Minibinder substitutions against a four helix bundle protein

A tryptophan, the only one in the target, lay on the helical face chosen as the binding site, beside a hydrophobic patch bordered by charged side chains. The target was a four helix bundle protein, and the starting design was a 94-residue minibinder that met it with its first two helices.

Target: MEHKDLDVWKCSMDLVEEIYTMSSKFPDDERYGLTSQIRRSAISIPSNIAEGSGRKSDKELIQFISIALGSLTELETHYLIAIRLKYVDETKELMTLITKVKQLLLGFRNYLKRKL

Starting design: SPDAKKVIRILKHAFKDLDSPEMREKVPALLRFRASYMEQEYEKVKGESPKLAELLEDIKEIKKELEDLLAEYPDLPEEVREAVEEFIEILERL

Predicted complex (target, then binder):
Amino acid sequence: MEHKDLDVWKCSMDLVEEIYTMSSKFPDDERYGLTSQIRRSAISIPSNIAEGSGRKSDKELIQFISIALGSLTELETHYLIAIRLKYVDETKELMTLITKVKQLLLGFRNYLKRKL
Amino acid sequence: SPDAKKVIRILKHAFKDLDSPEMREKVPALLRFRASYMEQEYEKVKGESPKLAELLEDIKEIKKELEDLLAEYPDLPEEVREAVEEFIEILERL
Repeated sequence: MEHKDLDVWKCSMDLVEEIYTMSSKFPDDERYGLTSQIRRSAISIPSNIAEGSGRKSDKELIQFISIALGSLTELETHYLIAIRLKYVDETKELMTLITKVKQLLLGFRNYLKRKL
Repeated sequence: SPDAKKVIRILKHAFKDLDSPEMREKVPALLRFRASYMEQEYEKVKGESPKLAELLEDIKEIKKELEDLLAEYPDLPEEVREAVEEFIEILERL
């Protein structure tokens, strides 16, 4: 348990760092708009993994992993909006990291569900 | 370690954006999880001299960065300040 949640958490922290770097390129008037929204979505991923890992049951942990997956979807939407508004270009590096975090979260949740 | 430095770097960025109530809630959760992880790392390696030496250097670096953050941001929201101070106390016990 500790090993799998830590691996997912570490990868999600890498994603947070990349989102902060990328969103620093957004216009200043987005500071309380898209910039804060995408950063909040990014932070929510490792935060929900952390909170779920502190719970007593795998059933509760599954719920927090599902919330983290929802936050990743919000992040993807904000990223697509930023690309469409031409604040940033899509990069292979960031898309690869998003995909890796998604696969780790889905795999971790499936692992937990099989244990129930 | 590189992962430890990433957390501090993220915190430095996040501390500039603590206007959001959600960020004030999320940042303490990250701090507490990282502190718990460092306690677990310490327990795993405390009998292994080379790895312990590396971890003790990380502990020194992280403690210094957290103390610098408290000094740089004297008006931190209480919940964030408490989480930082708790982290420092844990590191001092290791």

All structures and changes in binding were computed, not measured. Each step was made on and compared with the baseline, the best design up to that point.

Step 1. Following substitution of lysine 26 to tyrosine, the complex was predicted to be less stable. Lys26, in binder helix 2, had rested against target Ile43, Ser44 and Ser47. The variant could not be placed reliably, leaving the cause unclear, and the start remained the baseline.

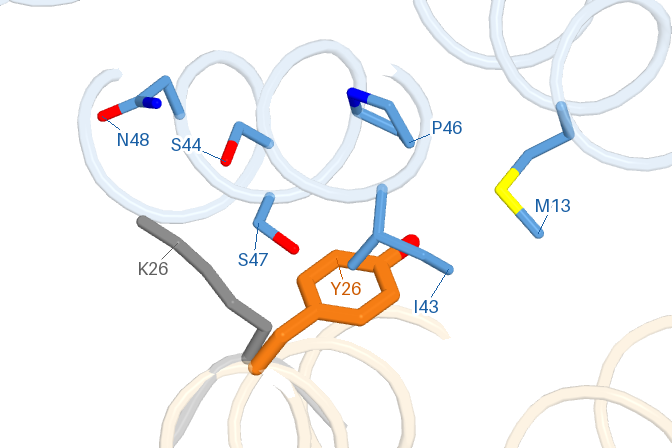
Lysine 26 (gray) to tyrosine (orange), overlaid on the earlier pose, with target residues including Ile43, Ser44 and Ser47 in blue. Each close-up shows one of several predicted models, with close polar atoms joined by dashes; the text follows the consensus of the predictions, so the two can differ.

Step 2. The phenylalanine 33 to isoleucine variant's predicted affinity sank below the baseline. Phe33, in binder helix 2, had lain against target Trp9 and Ala50. No dependable pose emerged, but a branched side chain plausibly covered the tryptophan less well than a flat ring. The substitution was dropped.

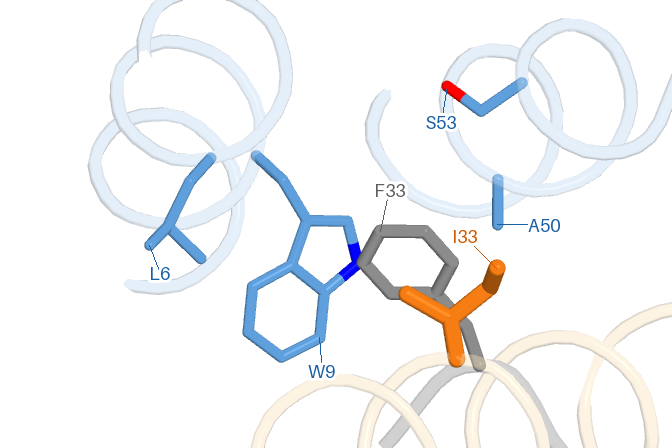
Phenylalanine 33 to isoleucine, near target Trp9 and Ala50.

Step 3. For the histidine 13 to alanine variant, modelled binding stayed about the same. Both side chains touched target Tyr20 from binder helix 1, suggesting that the histidine ring added little. The baseline kept His13.

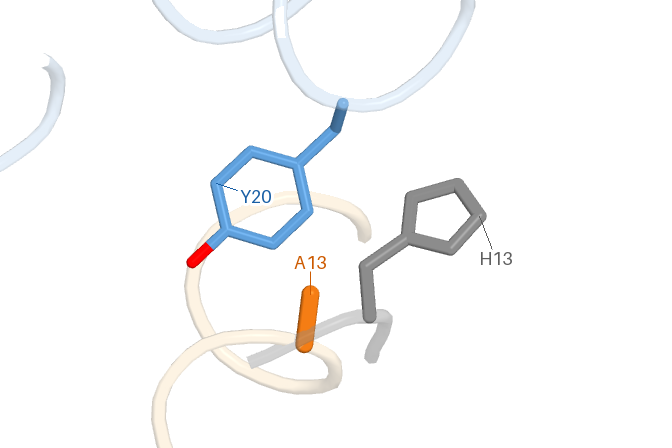
Histidine 13 to alanine, beside target Tyr20.

Step 4. With aspartate 3 changed to tyrosine, methionine 23 to phenylalanine and phenylalanine 33 to methionine, the computed complex was less stable. Binder Asp3 had formed a salt bridge with target Lys10, and binder Met23 had met target Arg40 and Ile43. Losing that charge pair or the ring at 33 may have hurt, but the variant's placement was uncertain, and all three were discarded.

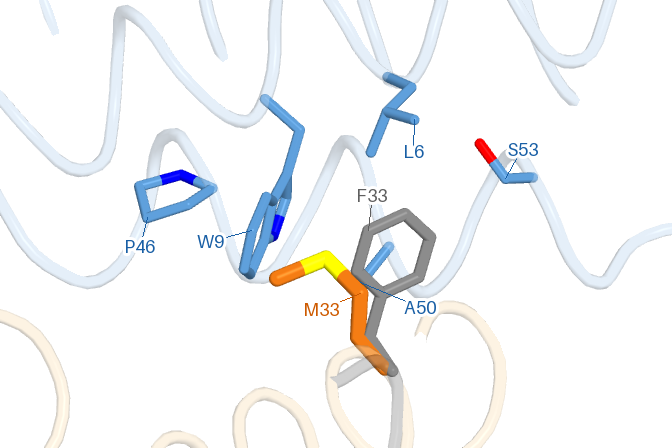
Phenylalanine 33 to methionine, overlaid on the earlier pose near target Trp9 and Ala50.

Step 5. Changing arginine 9 to asparagine, histidine 13 to isoleucine and glutamate 22 to lysine took expected affinity below the baseline. Binder Arg9 and Glu22 had formed salt bridges with target Glu17 and Arg40, respectively. The variant lacked both complementary charges, and its Lys22 may have repelled the arginine, though no trustworthy pose was available to show this. The baseline stood.

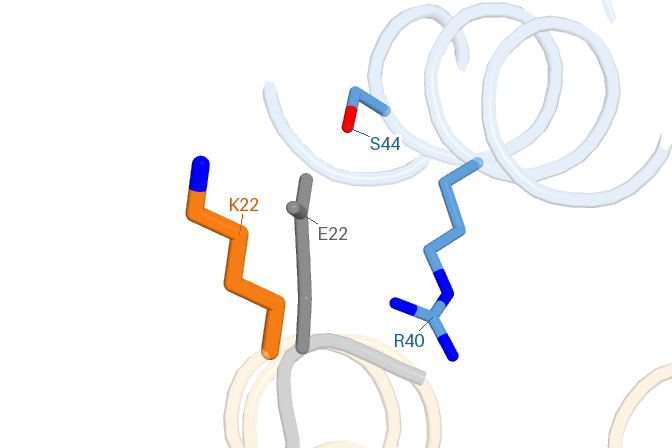
Glutamate 22 to lysine, near target Arg40 and Ser44.

Step 6. For the arginine 34 to phenylalanine variant, predicted binding improved greatly, making it the baseline. Arg34, in binder helix 2, had leaned on target Trp9, yet Phe34 made no lasting target contact. Instead, binder Val7 reached target Trp9, binder Asp17 paired with target Arg40, and binder Leu30 met target Ser47, while binder Tyr37 lost its hydrogen bond to target Lys10. The benefit appeared indirect, perhaps from the helices settling differently.

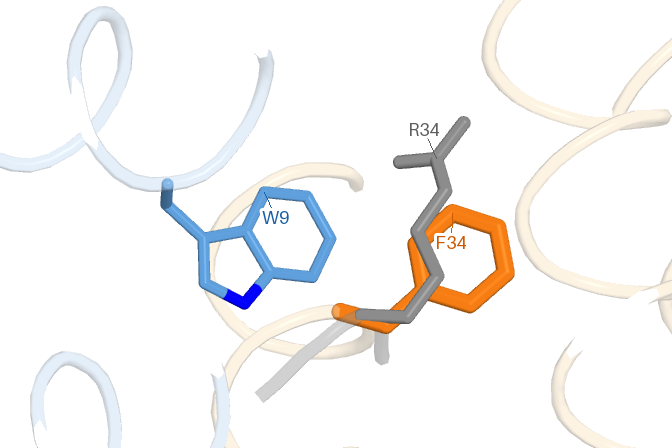
Arginine 34 to phenylalanine, with target Trp9.

Step 7. Following substitution of aspartate 17 to alanine, lysine 26 to leucine and phenylalanine 33 to tryptophan, the modelled complex was far less stable. The first two removed side chains that had made a salt bridge to target Arg40 and a hydrogen bond to target Asn48. The larger ring at 33 may have crowded target Trp9, Ala50 and Ser53. No clear binding geometry emerged, and none of the three was kept.

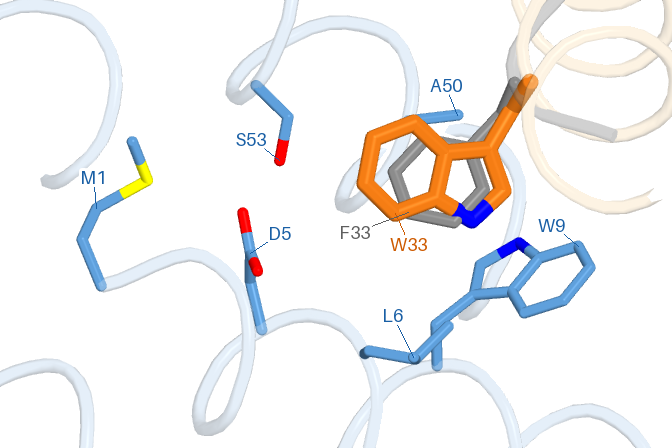
Phenylalanine 33 to tryptophan, among target Trp9, Ala50 and Ser53.

Step 8. When lysine 26 to tyrosine was tried again, predicted affinity rose far above the baseline, and the substitution was carried forward. Binder Lys26 had touched target Ser47 and hydrogen-bonded to target Asn48. The tyrosine spread across target Ile43, Ser44 and Ser47, with a backbone hydrogen bond to the last, presumably burying more surface. Only binder Phe34 distinguished this variant from that of step 1, so the tyrosine's value depended on its background.

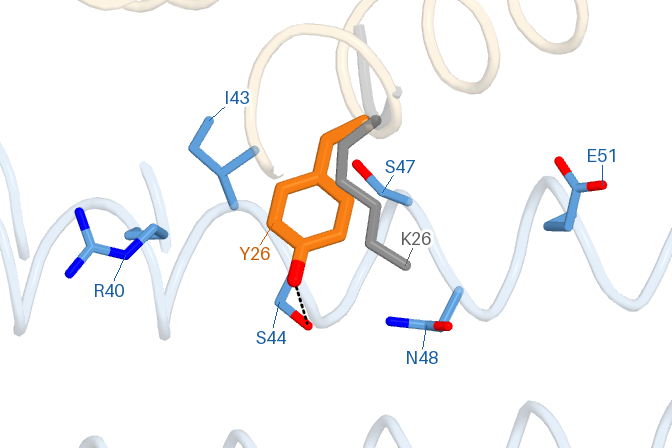
Lysine 26 to tyrosine, by target Ile43, Ser44, Ser47 and Asn48.

Step 9. For the variant combining isoleucine 10 to lysine, leucine 30 to valine and glutamine 40 to valine, computed binding deteriorated sharply. Binder Ile10 had covered target Met13 and Val16, and binder Leu30 had sat among target Trp9, Ile43, Pro46 and Ser47, whereas binder Gln40 had no regular partner. A charge and a shortened side chain likely suited this hydrophobic patch poorly, although the pose was unresolved. The baseline stood.

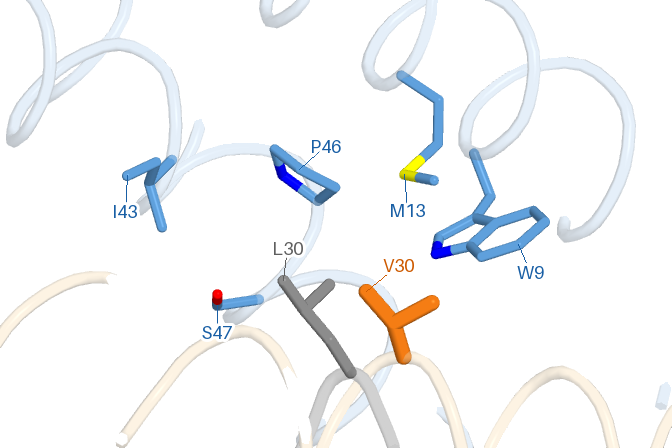
Leucine 30 to valine, near target Trp9, Ile43 and Pro46.

Step 10. Following substitution of alanine 29 to tyrosine, the complex was predicted to be less stable. Ala29, in binder helix 2, had only grazed the target. The tyrosine hydrogen-bonded to target Glu51, but binder Glu25 now lay near that like charge, and binder Leu30 lost contact with target Trp9. These costs seemingly outweighed the new bond, and the alanine stayed.

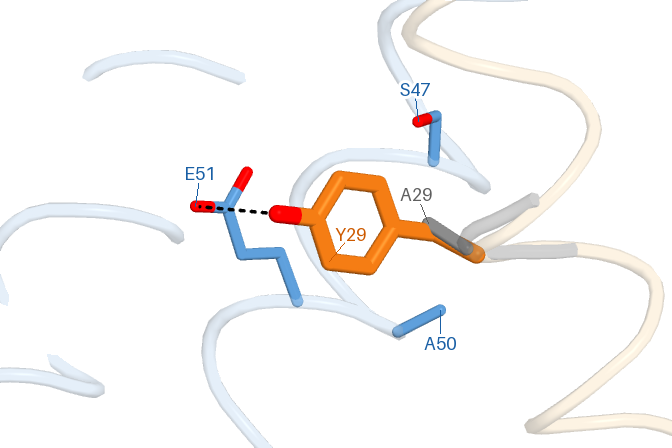
Alanine 29 to tyrosine, beside target Ser47, Ala50 and Glu51.

Step 11. With lysine 6 changed to arginine, arginine 9 to glutamate and glutamate 22 to valine, modelled affinity sank far below the baseline. Binder Arg6 kept the salt bridge to target Asp14 and added one to target Glu17, and binder Val22 still touched target Arg40. However, binder position 9 lost its bridge to that glutamate, and binder Leu30 left target Trp9. Charge reversal beside an acidic patch was a likely culprit. The set was dropped.

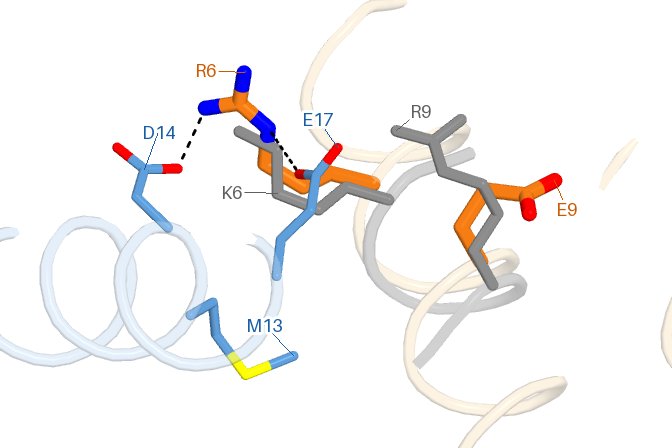
Lysine 6 to arginine and arginine 9 to glutamate, opposite target Asp14 and Glu17.

Step 12. For the variant with lysine 6 to asparagine, histidine 13 to leucine and leucine 30 to methionine, predicted binding deteriorated greatly. The salt bridge to target Asp14 became a hydrogen bond, while contact with target Tyr20 persisted. Binder Met30 touched only target Met13 and Ile43, and binder Tyr26 lost its backbone hydrogen bond. Looser central packing may have contributed, and the baseline was retained.

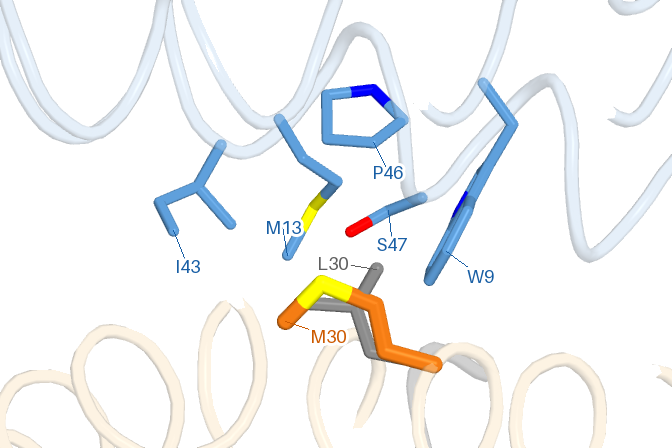
Leucine 30 to methionine, among target Trp9, Met13, Ile43 and Pro46.

Step 13. Following substitution of isoleucine 10 to valine and serine 20 to aspartate, the computed complex was more stable, and both entered the baseline. Binder Val10 preserved the contacts with target Met13 and Val16. In the binder's loop, Ser20 had merely brushed target Arg40, whereas the aspartate formed a salt bridge with it. That bridge was the likelier source of the gain, though neither substitution was tested alone.

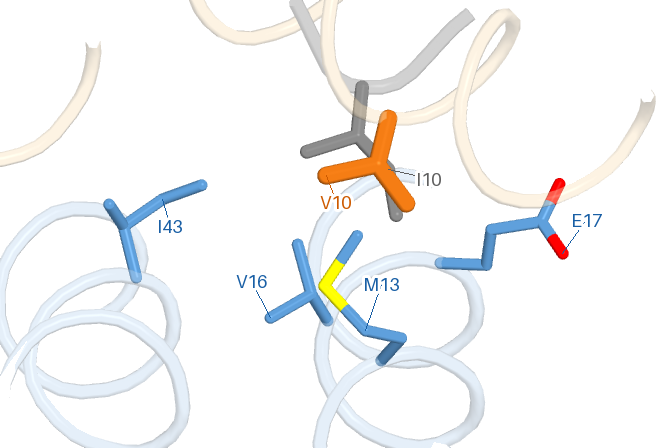
Isoleucine 10 to valine, facing target Met13 and Val16.

Step 14. Changing valine 10 to tryptophan and glutamine 40 to tryptophan sent expected affinity far below the baseline. Binder Trp10 exchanged target Val16 for Ile43, and binder Trp40 exchanged target Met1 for His3 and Leu6. Meanwhile, binder Val7 came off target Trp9 and Met13, and binder Tyr26 lost its backbone hydrogen bond. The bulky rings may have propped the interface open, and neither was kept.

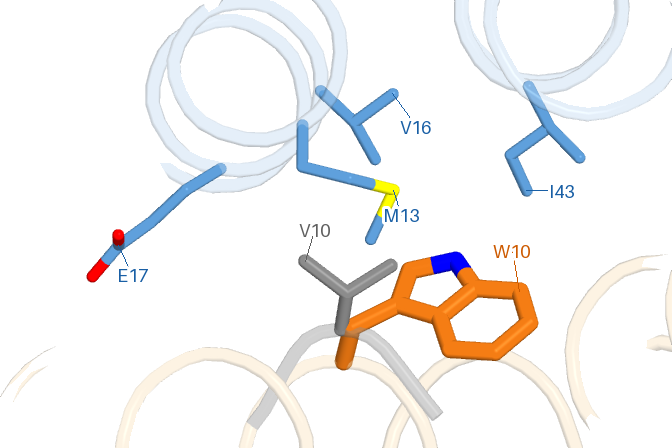
Valine 10 to tryptophan, near target Met13, Val16 and Ile43.

Step 15. For the variant with lysine 6 to leucine, leucine 30 to isoleucine and tyrosine 37 to glutamine, modelled binding improved, and all three were carried forward. Binder Leu6 gave up a salt bridge but lay along target Met13, Asp14 and Glu17. Binder Ile30 traded target Trp9 for Met13, and binder Gln37 still met target Leu6, now joined by binder Phe33. Fuller burial of the target's methionine may have explained the shared gain.

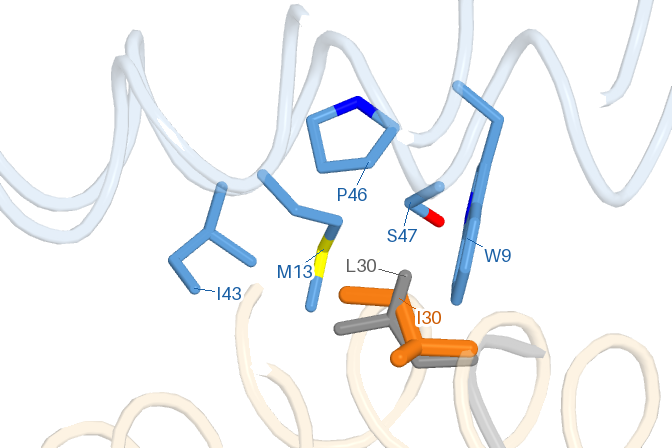
Leucine 30 to isoleucine, among target Met13, Ile43, Pro46 and Ser47.

Step 16. Following substitution of histidine 13 to tyrosine, alanine 29 to valine and phenylalanine 33 to histidine, the predicted complex was about equally stable. Binder Tyr13 stayed on target Tyr20, and binder Val29 added target Ala50 and Glu51. Binder His33 held target Trp9 and Ala50 but not Leu6 or Ser53. Gains and losses perhaps cancelled, and the baseline was unchanged.

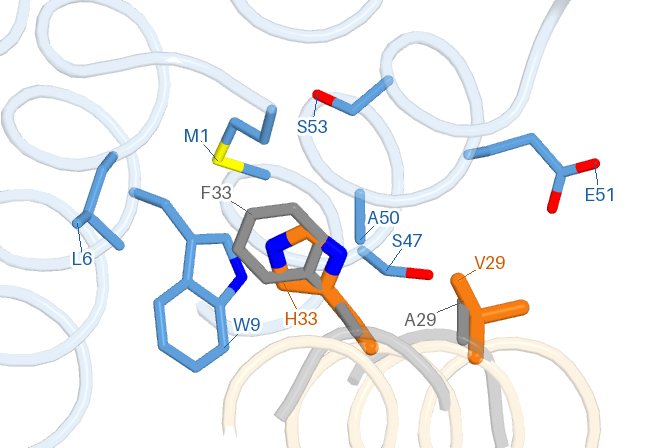
Phenylalanine 33 to histidine and alanine 29 to valine, near target Trp9, Ala50 and Glu51.

The best design came from step 15 and was predicted to bind far better than the start. It differed by Leu6, Val10, Asp20, Tyr26, Ile30, Phe34 and Gln37.

Final design: SPDAKLVIRVLKHAFKDLDDPEMREYVPAILRFFASQMEQEYEKVKGESPKLAELLEDIKEIKKELEDLLAEYPDLPEEVREAVEEFIEILERL

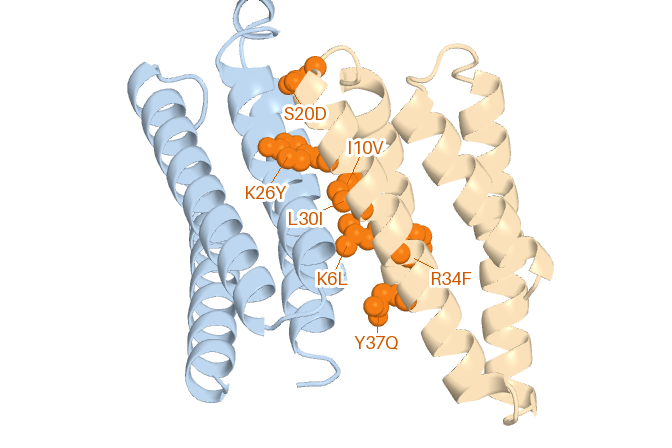
The final complex, with the target pale blue, the binder pale orange and side chains that differ from the start as orange spheres.

Overall, the predictions favored moderately sized aliphatic side chains at binder positions 6, 7, 10 and 30, surrounding target Met13. They also favored a ring at 33, phenylalanine or possibly histidine, against target Trp9. The largest gains came from phenylalanine at 34, apparently acting indirectly, and, with it present, tyrosine at 26 over target Ile43, Ser44 and Ser47. At the rim, the preferred design paired binder Asp3, Arg9 and Asp20 with target Lys10, Glu17 and Arg40, respectively, while binder position 13 seemed tolerant.

Tyrosine at binder position 29 and isoleucine at 33 were each disfavored alone. With less certainty, since they appeared only in combinations, the predictions also argued against charge reversals at 9 and 22, lysine at 10, valine or methionine at 30, and tryptophan at 10, 33 or 40.